The target is a Ku-like dsDNA break-binding protein, or possibly one domain of it: MSDPTATLALCKWLEDRLKQWKAEAKQQLGLLAGERKAAVVSGQVIGHVSMAKGRKTAKVTSETALLAYVKANYPTEIEVEERVRPAFLKQLLDDAAKKGAFVDVDGVVIDGLIDVVEGDPYPIVKLSDDSDVTIAGLLARGALGVSGLKEIEQ

The starting design is an 89-residue minibinder with three helices: VLLSALSTSEQIDILLNIAIQLVNLVMQNKQAMSAATILIITAIVRKILRQVKKLMKKMLKEQGEEEEVEAVEEEEEKEEEEEEEEEEQ

This is the structural model for those sequences.
Amino acid sequence: MSDPTATLALCKWLEDRLKQWKAEAKQQLGLLAGERKAAVVSGQVIGHVSMAKGRKTAKVTSETALLAYVKANYPTEIEVEERVRPAFLKQLLDDAAKKGAFVDVDGVVIDGLIDVVEGDPYPIVKLSDDSDVTIAGLLARGALGVSGLKEIEQ
Amino acid sequence: VLLSALSTSEQIDILLNIAIQLVNLVMQNKQAMSAATILIITAIVRKILRQVKKLMKKMLKEQGEEEEVEAVEEEEEKEEEEEEEEEEQ
């Protein structure tokens, strides 16, 4: 049975390696949109890689300029929305978290507007600076894994 | 041996070992592998790791470590979005 801490660290390491190799392989692939290439190992096709044309999406480049355009050309499509300023909301939330409750200016607890809760603890995985060398070394020695009896002979 | 006949912890260990062996295969042979082969192997390993994360959620929920599983799920969702973009060819 794998230790959960070691399992999470290995998953992170593997994911980082996959991202790196996928990016490198994409760069080396050389396919144009619509092209397809077989992946061949020892004369056997194990799959195909194809290059899809990118999806067309539209994005706002300037919200301020778009707003001005819409105000001028489609004034009935403008909506005015009241909200608490984000910076002030953060200030209220931070203060309530520090005090353990949301209070008014007189220090009286106000219920029903902001609740203070404590979330469950969560792990943060940080790989050591030499983890690539360390884990690669463990892999080369066969020191990782729970099953290693399957070897391809012939 | 069918994975379904094993405990959650045993399934995790087997899947991790397979993923590790595939990663080691790439690490030792990357210079000789085609880009297409590397992409296929990385896709296989990603699917294995996704299953491992699902099993970890199951095991850790039974042990009351649900927040830890939630952090792993956030990373898996990001990877699934990237994989779905690649599979929409």

The site on the target combines a helical face, including Leu14, Leu18, Trp21 and Ala25, with strands carrying Ala39, Val41, Ile46 and Val49. Each variant introduces mutations into the best binder so far, called the incumbent. All structures and binding effects here come from computation, not measurement.

The first variant is L39V/E75R. Binder Leu39, in helix 2, lies against target Lys22, Ala25, Leu29 and Val49, while Glu75, in helix 3, has no lasting contact. The prediction is reduced binding, so the starting design stays. No reliable pose emerges. Valine may be too short to bridge the target's helix and strand, though Arg75 could also be responsible.

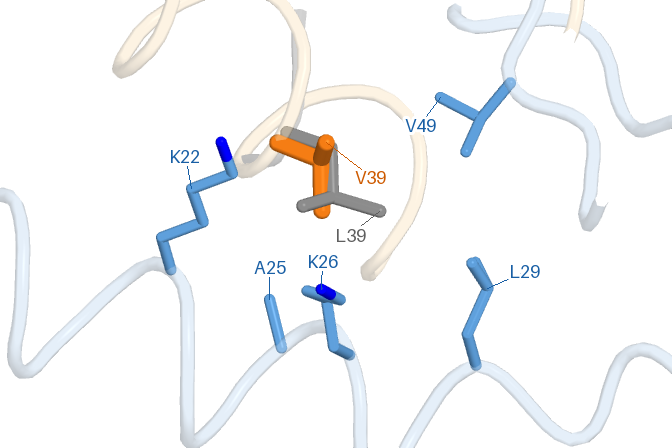
L39V near target Lys22, Ala25, Leu29 and Val49, with the old side chain gray, the new one orange and target residues blue. Throughout, dashed lines are the polar contacts of just the one model drawn; a bond that most other predictions lack is treated as absent in the text.

V23F/E75Q changes the same free glutamate along with Val23, which touches target Leu14 and Trp21 from helix 1. Compared with the incumbent, it is predicted to enhance affinity, and both mutations are kept. Phe23 additionally reaches target Trp13, Arg17, Leu18 and Leu139, while Gln75 remains free. The ring probably fills hydrophobic space that valine leaves open.

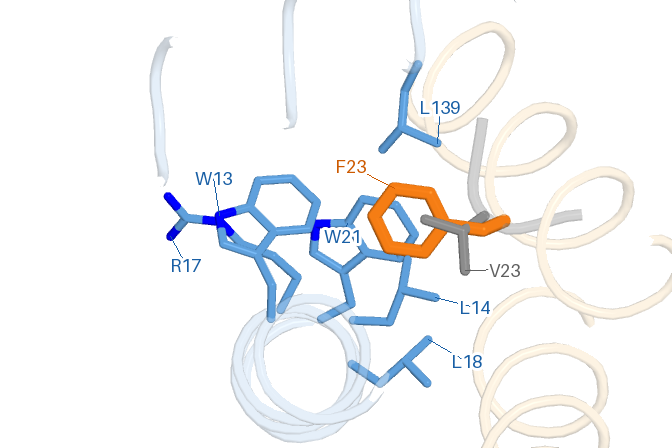
V23F among target Trp13, Leu14, Arg17, Leu18, Trp21 and Leu139.

In I20T/L49F/M59L, the original residues touch target Leu10 and Leu144 (Ile20), Leu14 and Glu15 (Leu49), and Met1 (Met59). This variant is a much weaker predicted binder. Phe49 adds target Cys11 and Leu18, but Thr20 and Leu59 only graze the target. Their lost packing may outweigh the ring's wider reach, or the ring itself may fit poorly.

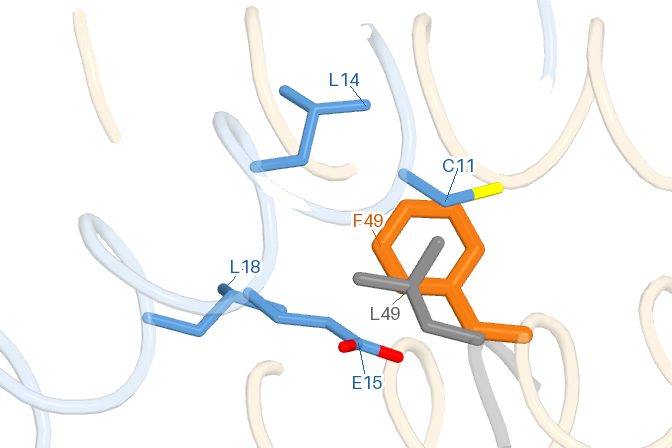
L49F beside target Cys11, Leu14, Glu15 and Leu18.

Next is D13R/L16A/A35Y/K61L. Binder Asp13 hydrogen-bonds to the backbone of target Met1, Leu16 touches target Leu10, Ala35 meets target Ala25, Gln28 and Leu29, and Lys61 pairs with target Asp120. In modelled binding, the variant is inferior to the incumbent. The pose shifts, Tyr35 finds no new partners, and the other three positions disengage. Losing a hydrogen bond, a salt bridge and hydrophobic packing together plausibly explains the decline.

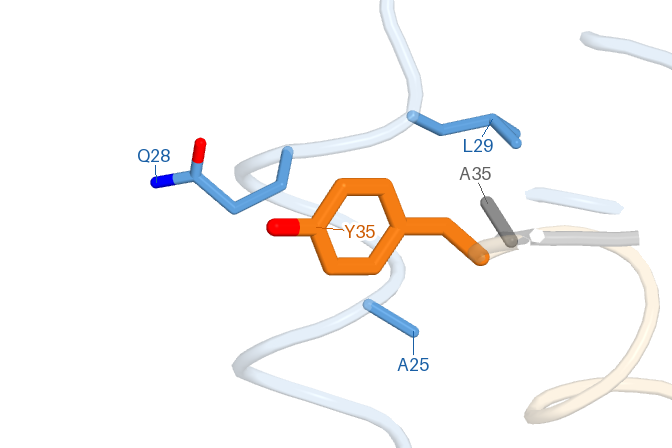
A35Y near target Ala25, Gln28 and Leu29, with the old binder overlaid on the new pose.

I41W/T42F enlarges two neighbors in helix 2: Ile41, against target Ile46, and Thr42, against target Leu18 and Trp21. With these mutations, the binder's hold is expected to loosen. Trp41 only brushes Ile46, Phe42 trades Trp21 for Lys22, and binder Ala36 and Thr37 lose strand contacts. The rings may be too bulky for the helix to seat closely.

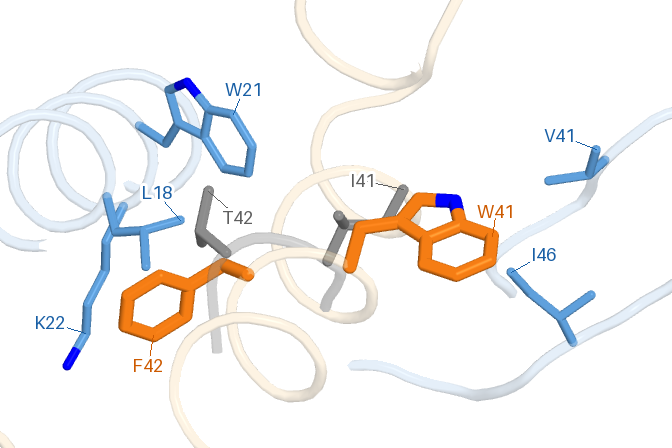
I41W/T42F near target Leu18, Trp21, Lys22, Val41 and Ile46.

F23Y/I38K adds a hydroxyl to the ring beside target Leu18 and Trp21, and replaces Ile38, which touches target Ala25. The calculation points to reduced binding. The pose shifts, Tyr23 loses Leu18, Lys38 hardly meets the target, and binder Lys30 and Thr42 leave Trp21. Either the hydroxyl or the charge could be unwelcome on this largely nonpolar surface.

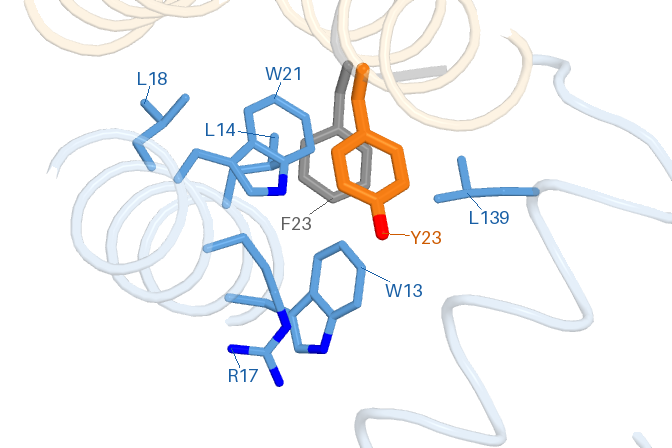
F23Y among target Trp13, Leu14, Arg17, Leu18, Trp21 and Leu139.

I40V/V45A/E79L/E88G trims Ile40, which covers target Ala39, Ile46, Gly47 and Val49, and Val45, which touches target Leu18. Neither glutamate has a steady partner. Affinity is predicted to rise, and all four mutations enter the incumbent. Val40 gives up only Val49, Ala45 keeps Leu18, Leu79 grazes target Glu15, and Gly88 is free. Elsewhere, binder Ser9, Ile38 and Val72 gain target Met1, Trp21 and Leu8, respectively. Smaller side chains may let helix 2 settle better, although no mutation is tested alone.

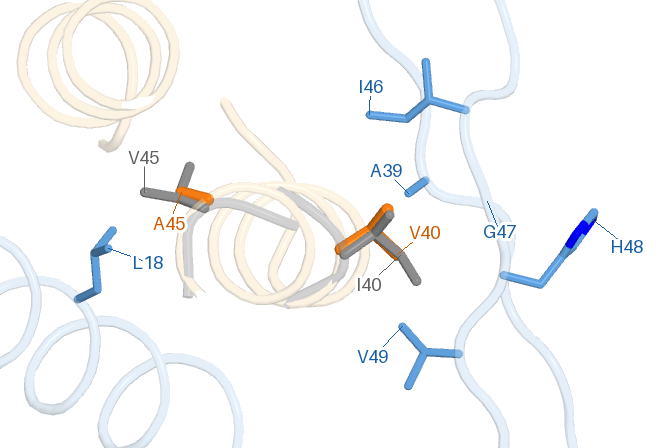
I40V/V45A near target Leu18, Ala39, Ile46, Gly47 and Val49.

L16R/A36S/L49N makes three nonpolar positions polar. Leu16 rests against target Leu10, Ala36 against target Lys37 and Val49, and Leu49 against target Leu14 and Glu15. The result is a far weaker binder in the model, with no dependable pose. The cost of burying polar groups is a likely cause, but it cannot be assigned to one position.

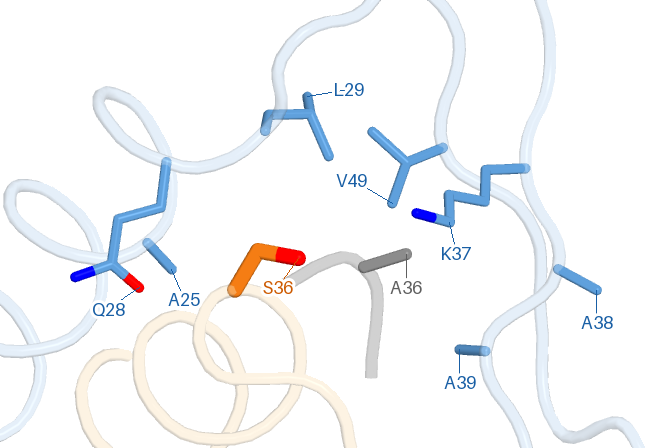
A36S near target Lys37, Ala39 and Val49, with the variant overlaid on the earlier design's pose.

L16A/L49A/E67V/L79F shortens the same two leucines and changes Glu67 and Leu79, which skim target Pro123 and Glu15. Computed binding is greatly inferior to the incumbent's. Ala16 loses target Leu10 and Ala49 loses target Leu14, while Val67 settles against Pro123 and Phe79 is free. The pose shifts, and backbone hydrogen bonds to target Met1 disappear. Alanine probably cannot supply the leucines' packing.

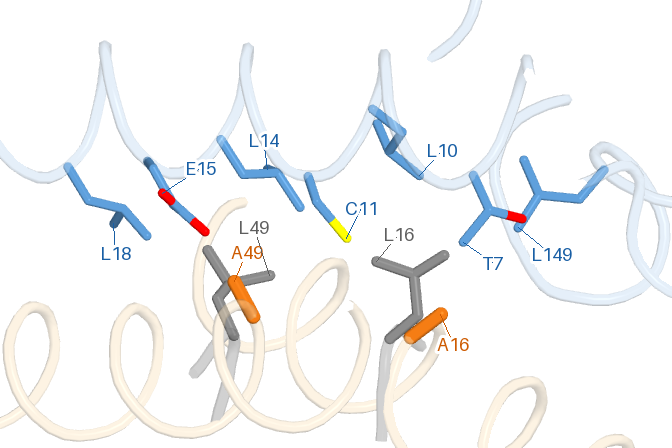
L49A/L16A near target Leu10, Cys11, Leu14 and Glu15.

L49N/E68K/E74W again replaces the leucine beside target Leu14 and Glu15, together with Glu68, which grazes target Pro4 and Thr5, and Glu74, which grazes target Pro123. The binder's grip is predicted to slacken. Asn49 leaves its former partners and hydrogen-bonds to the backbone of target Cys11, while Lys68 and Trp74 are disengaged. Binder Phe23 also loses target Leu18. The new bond seems a poor exchange for hydrophobic packing.

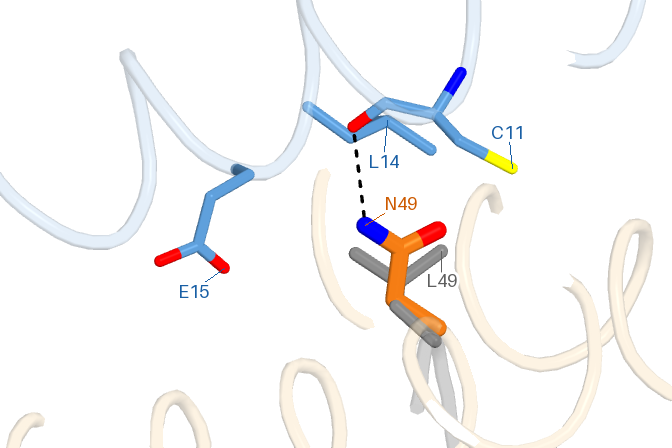
L49N near target Cys11, Leu14 and Glu15, with the old binder overlaid on the new pose.

I18R/L25Y/E65Q changes two residues in helix 1 and one in a loop, none in steady contact with the target. The prediction is enhanced binding, and this variant becomes the incumbent. Tyr25 reaches target Val41, whereas Arg18 and Gln65 stay free. The ring may extend the interface onto the strand, though the other mutations could contribute indirectly.

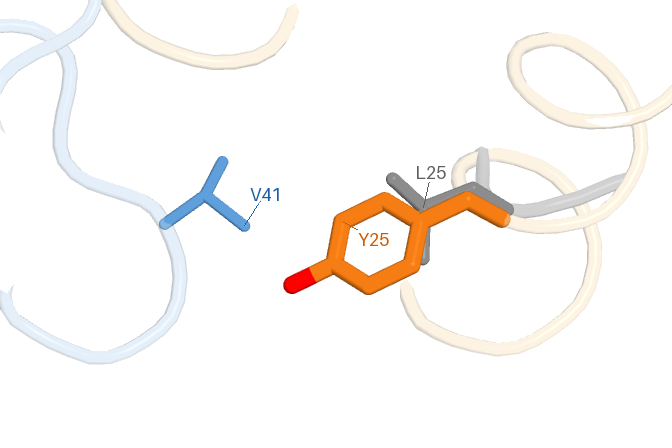
L25Y beside target Val41.

F23V/Y25F/V26I/M27E reworks helix 1, where Phe23 spans the target from Trp13 to Trp21, Tyr25 touches target Val41, and Val26 and Met27 meet target Trp21. Affinity is predicted to be roughly preserved, and the incumbent stays. Val23 loses target Trp13 and Arg17, Phe25 moves to target Leu144, Ile26 keeps Trp21, and Glu27 keeps it while forming a salt bridge with Arg17. That bridge may help offset the missing ring.

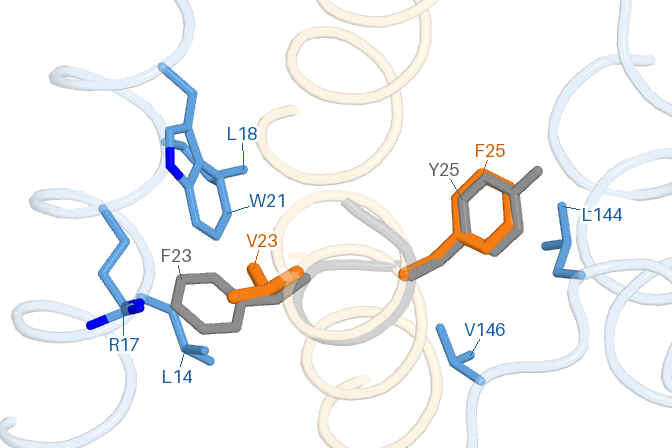
F23V/Y25F near target Leu14, Leu18, Trp21 and Leu144, with the old binder overlaid on the new pose.

In I20L/I38L/V40D/V72A, Ile20 lightly touches target Leu10, Leu14 and Leu139, and Ile38 meets target Trp21 and Ala25. Val40 covers target Ala39, Ile46 and Gly47, and Val72 touches target Leu8. The variant is a weaker predicted binder. Leu20 fits more closely, Leu38 keeps its partners, and Asp40 adds a hydrogen bond to the backbone of target His48. However, Ala72 and binder Gln75 both lose Leu8. That loss, or a charge against nonpolar strands, may outweigh the gains.

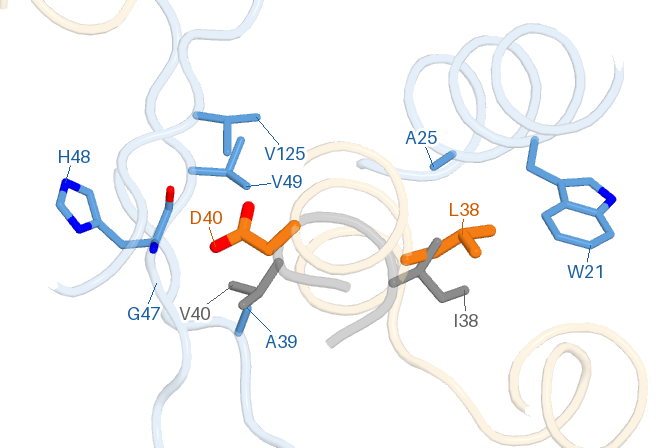
V40D/I38L near target Trp21, Ala25, Ala39, Gly47 and His48, with the old binder overlaid on the new pose.

L49P/M56Y alters Leu49, against target Leu14 and Glu15, and Met56, against target Met1, Pro4, Thr7 and Leu8. Modelled binding falls below the incumbent's. Pro49 exchanges Leu14 for Cys11, Tyr56 retains only Pro4, and helix 1 loses contacts with Met1. Proline may distort helix 2, and a rigid ring may follow this surface less well than flexible methionine.

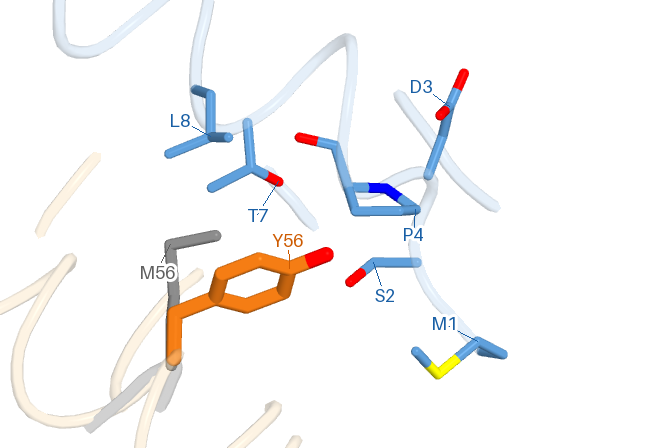
M56Y near target Met1, Pro4, Thr7 and Leu8.

L39I/K47R changes Leu39, now against target Lys22, Ala25, Lys26, Leu29 and Val49, and the uninvolved Lys47. The binder's hold is expected to remain about the same, so neither is adopted. Ile39 loses only Lys26, and Arg47 forms a salt bridge with target Asp132. Isoleucine retains leucine's bulk, which may be why it seems better tolerated than valine.

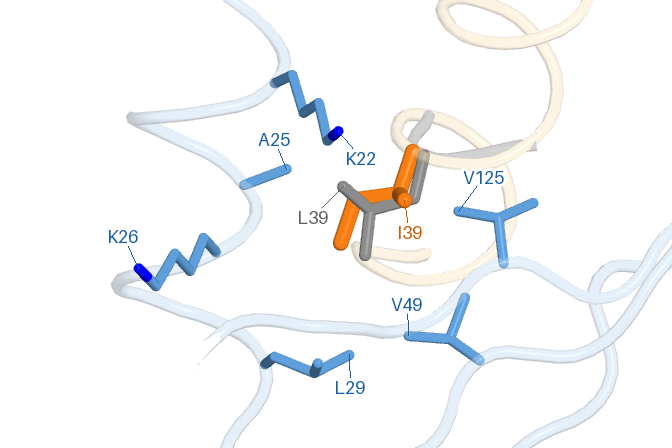
L39I among target Lys22, Ala25, Lys26, Leu29 and Val49, with the old binder overlaid on the new pose.

M27E/Q28N replaces Met27, beside target Trp21, and Gln28, which has no steady partner. The calculation indicates essentially unchanged binding, and the incumbent stands. Glu27 still touches Trp21, this time without a salt bridge, and Asn28 brushes target Ser147. Glutamate's methylene groups can probably stand in for methionine here.

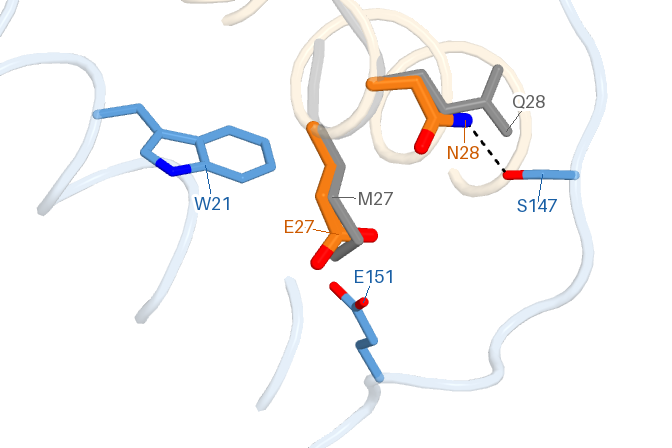
M27E/Q28N near target Trp21 and Ser147, with the old binder overlaid on the new pose.

The best design carries I18R/V23F/L25Y/I40V/V45A/E65Q/E75Q/E79L/E88G. Its interface is modelled with confidence, and it is predicted to bind far better than the starting design: VLLSALSTSEQIDILLNRAIQLFNYVMQNKQAMSAATILVITAIARKILRQVKKLMKKMLKEQGQEEEVEAVEEQEEKLEEEEEEEEGQ

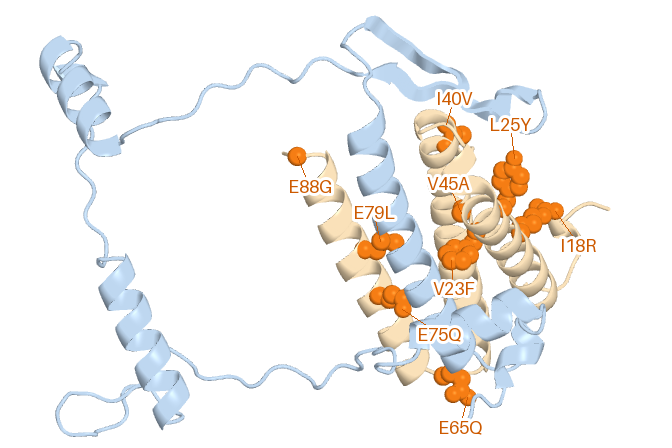
The final complex, with the target pale blue, the binder pale orange and side chains that differ from the start as orange spheres.

The predictions favor close hydrophobic coverage of target Leu14, Leu18 and Trp21. On the binder, this means phenylalanine at 23, although valine can serve alongside other changes, and leucine at 49, where every replacement appears in a poorer variant. Leucine or isoleucine at 39 links the target's helix to its strands. Compact side chains suit 40, 42 and 45, while 38 and 41 fare well as aliphatic residues and Tyr25 reaches target Val41.

Toward the target's N-terminus, the models favor retaining binder Leu16, Met56 and Val72 for packing, and Asp13 for its backbone hydrogen bond. Salt bridges from binder Lys30, Lys53, Glu82 and Glu86 border the nonpolar center, and position 27 tolerates glutamate. Since mutations come in groups, these individual preferences are inferences. They argue against large rings at 41, 42 or 56, shortening the leucines at 16, 39 or 49, and exchanging hydrophobic packing for a polar group, even one that makes a hydrogen bond.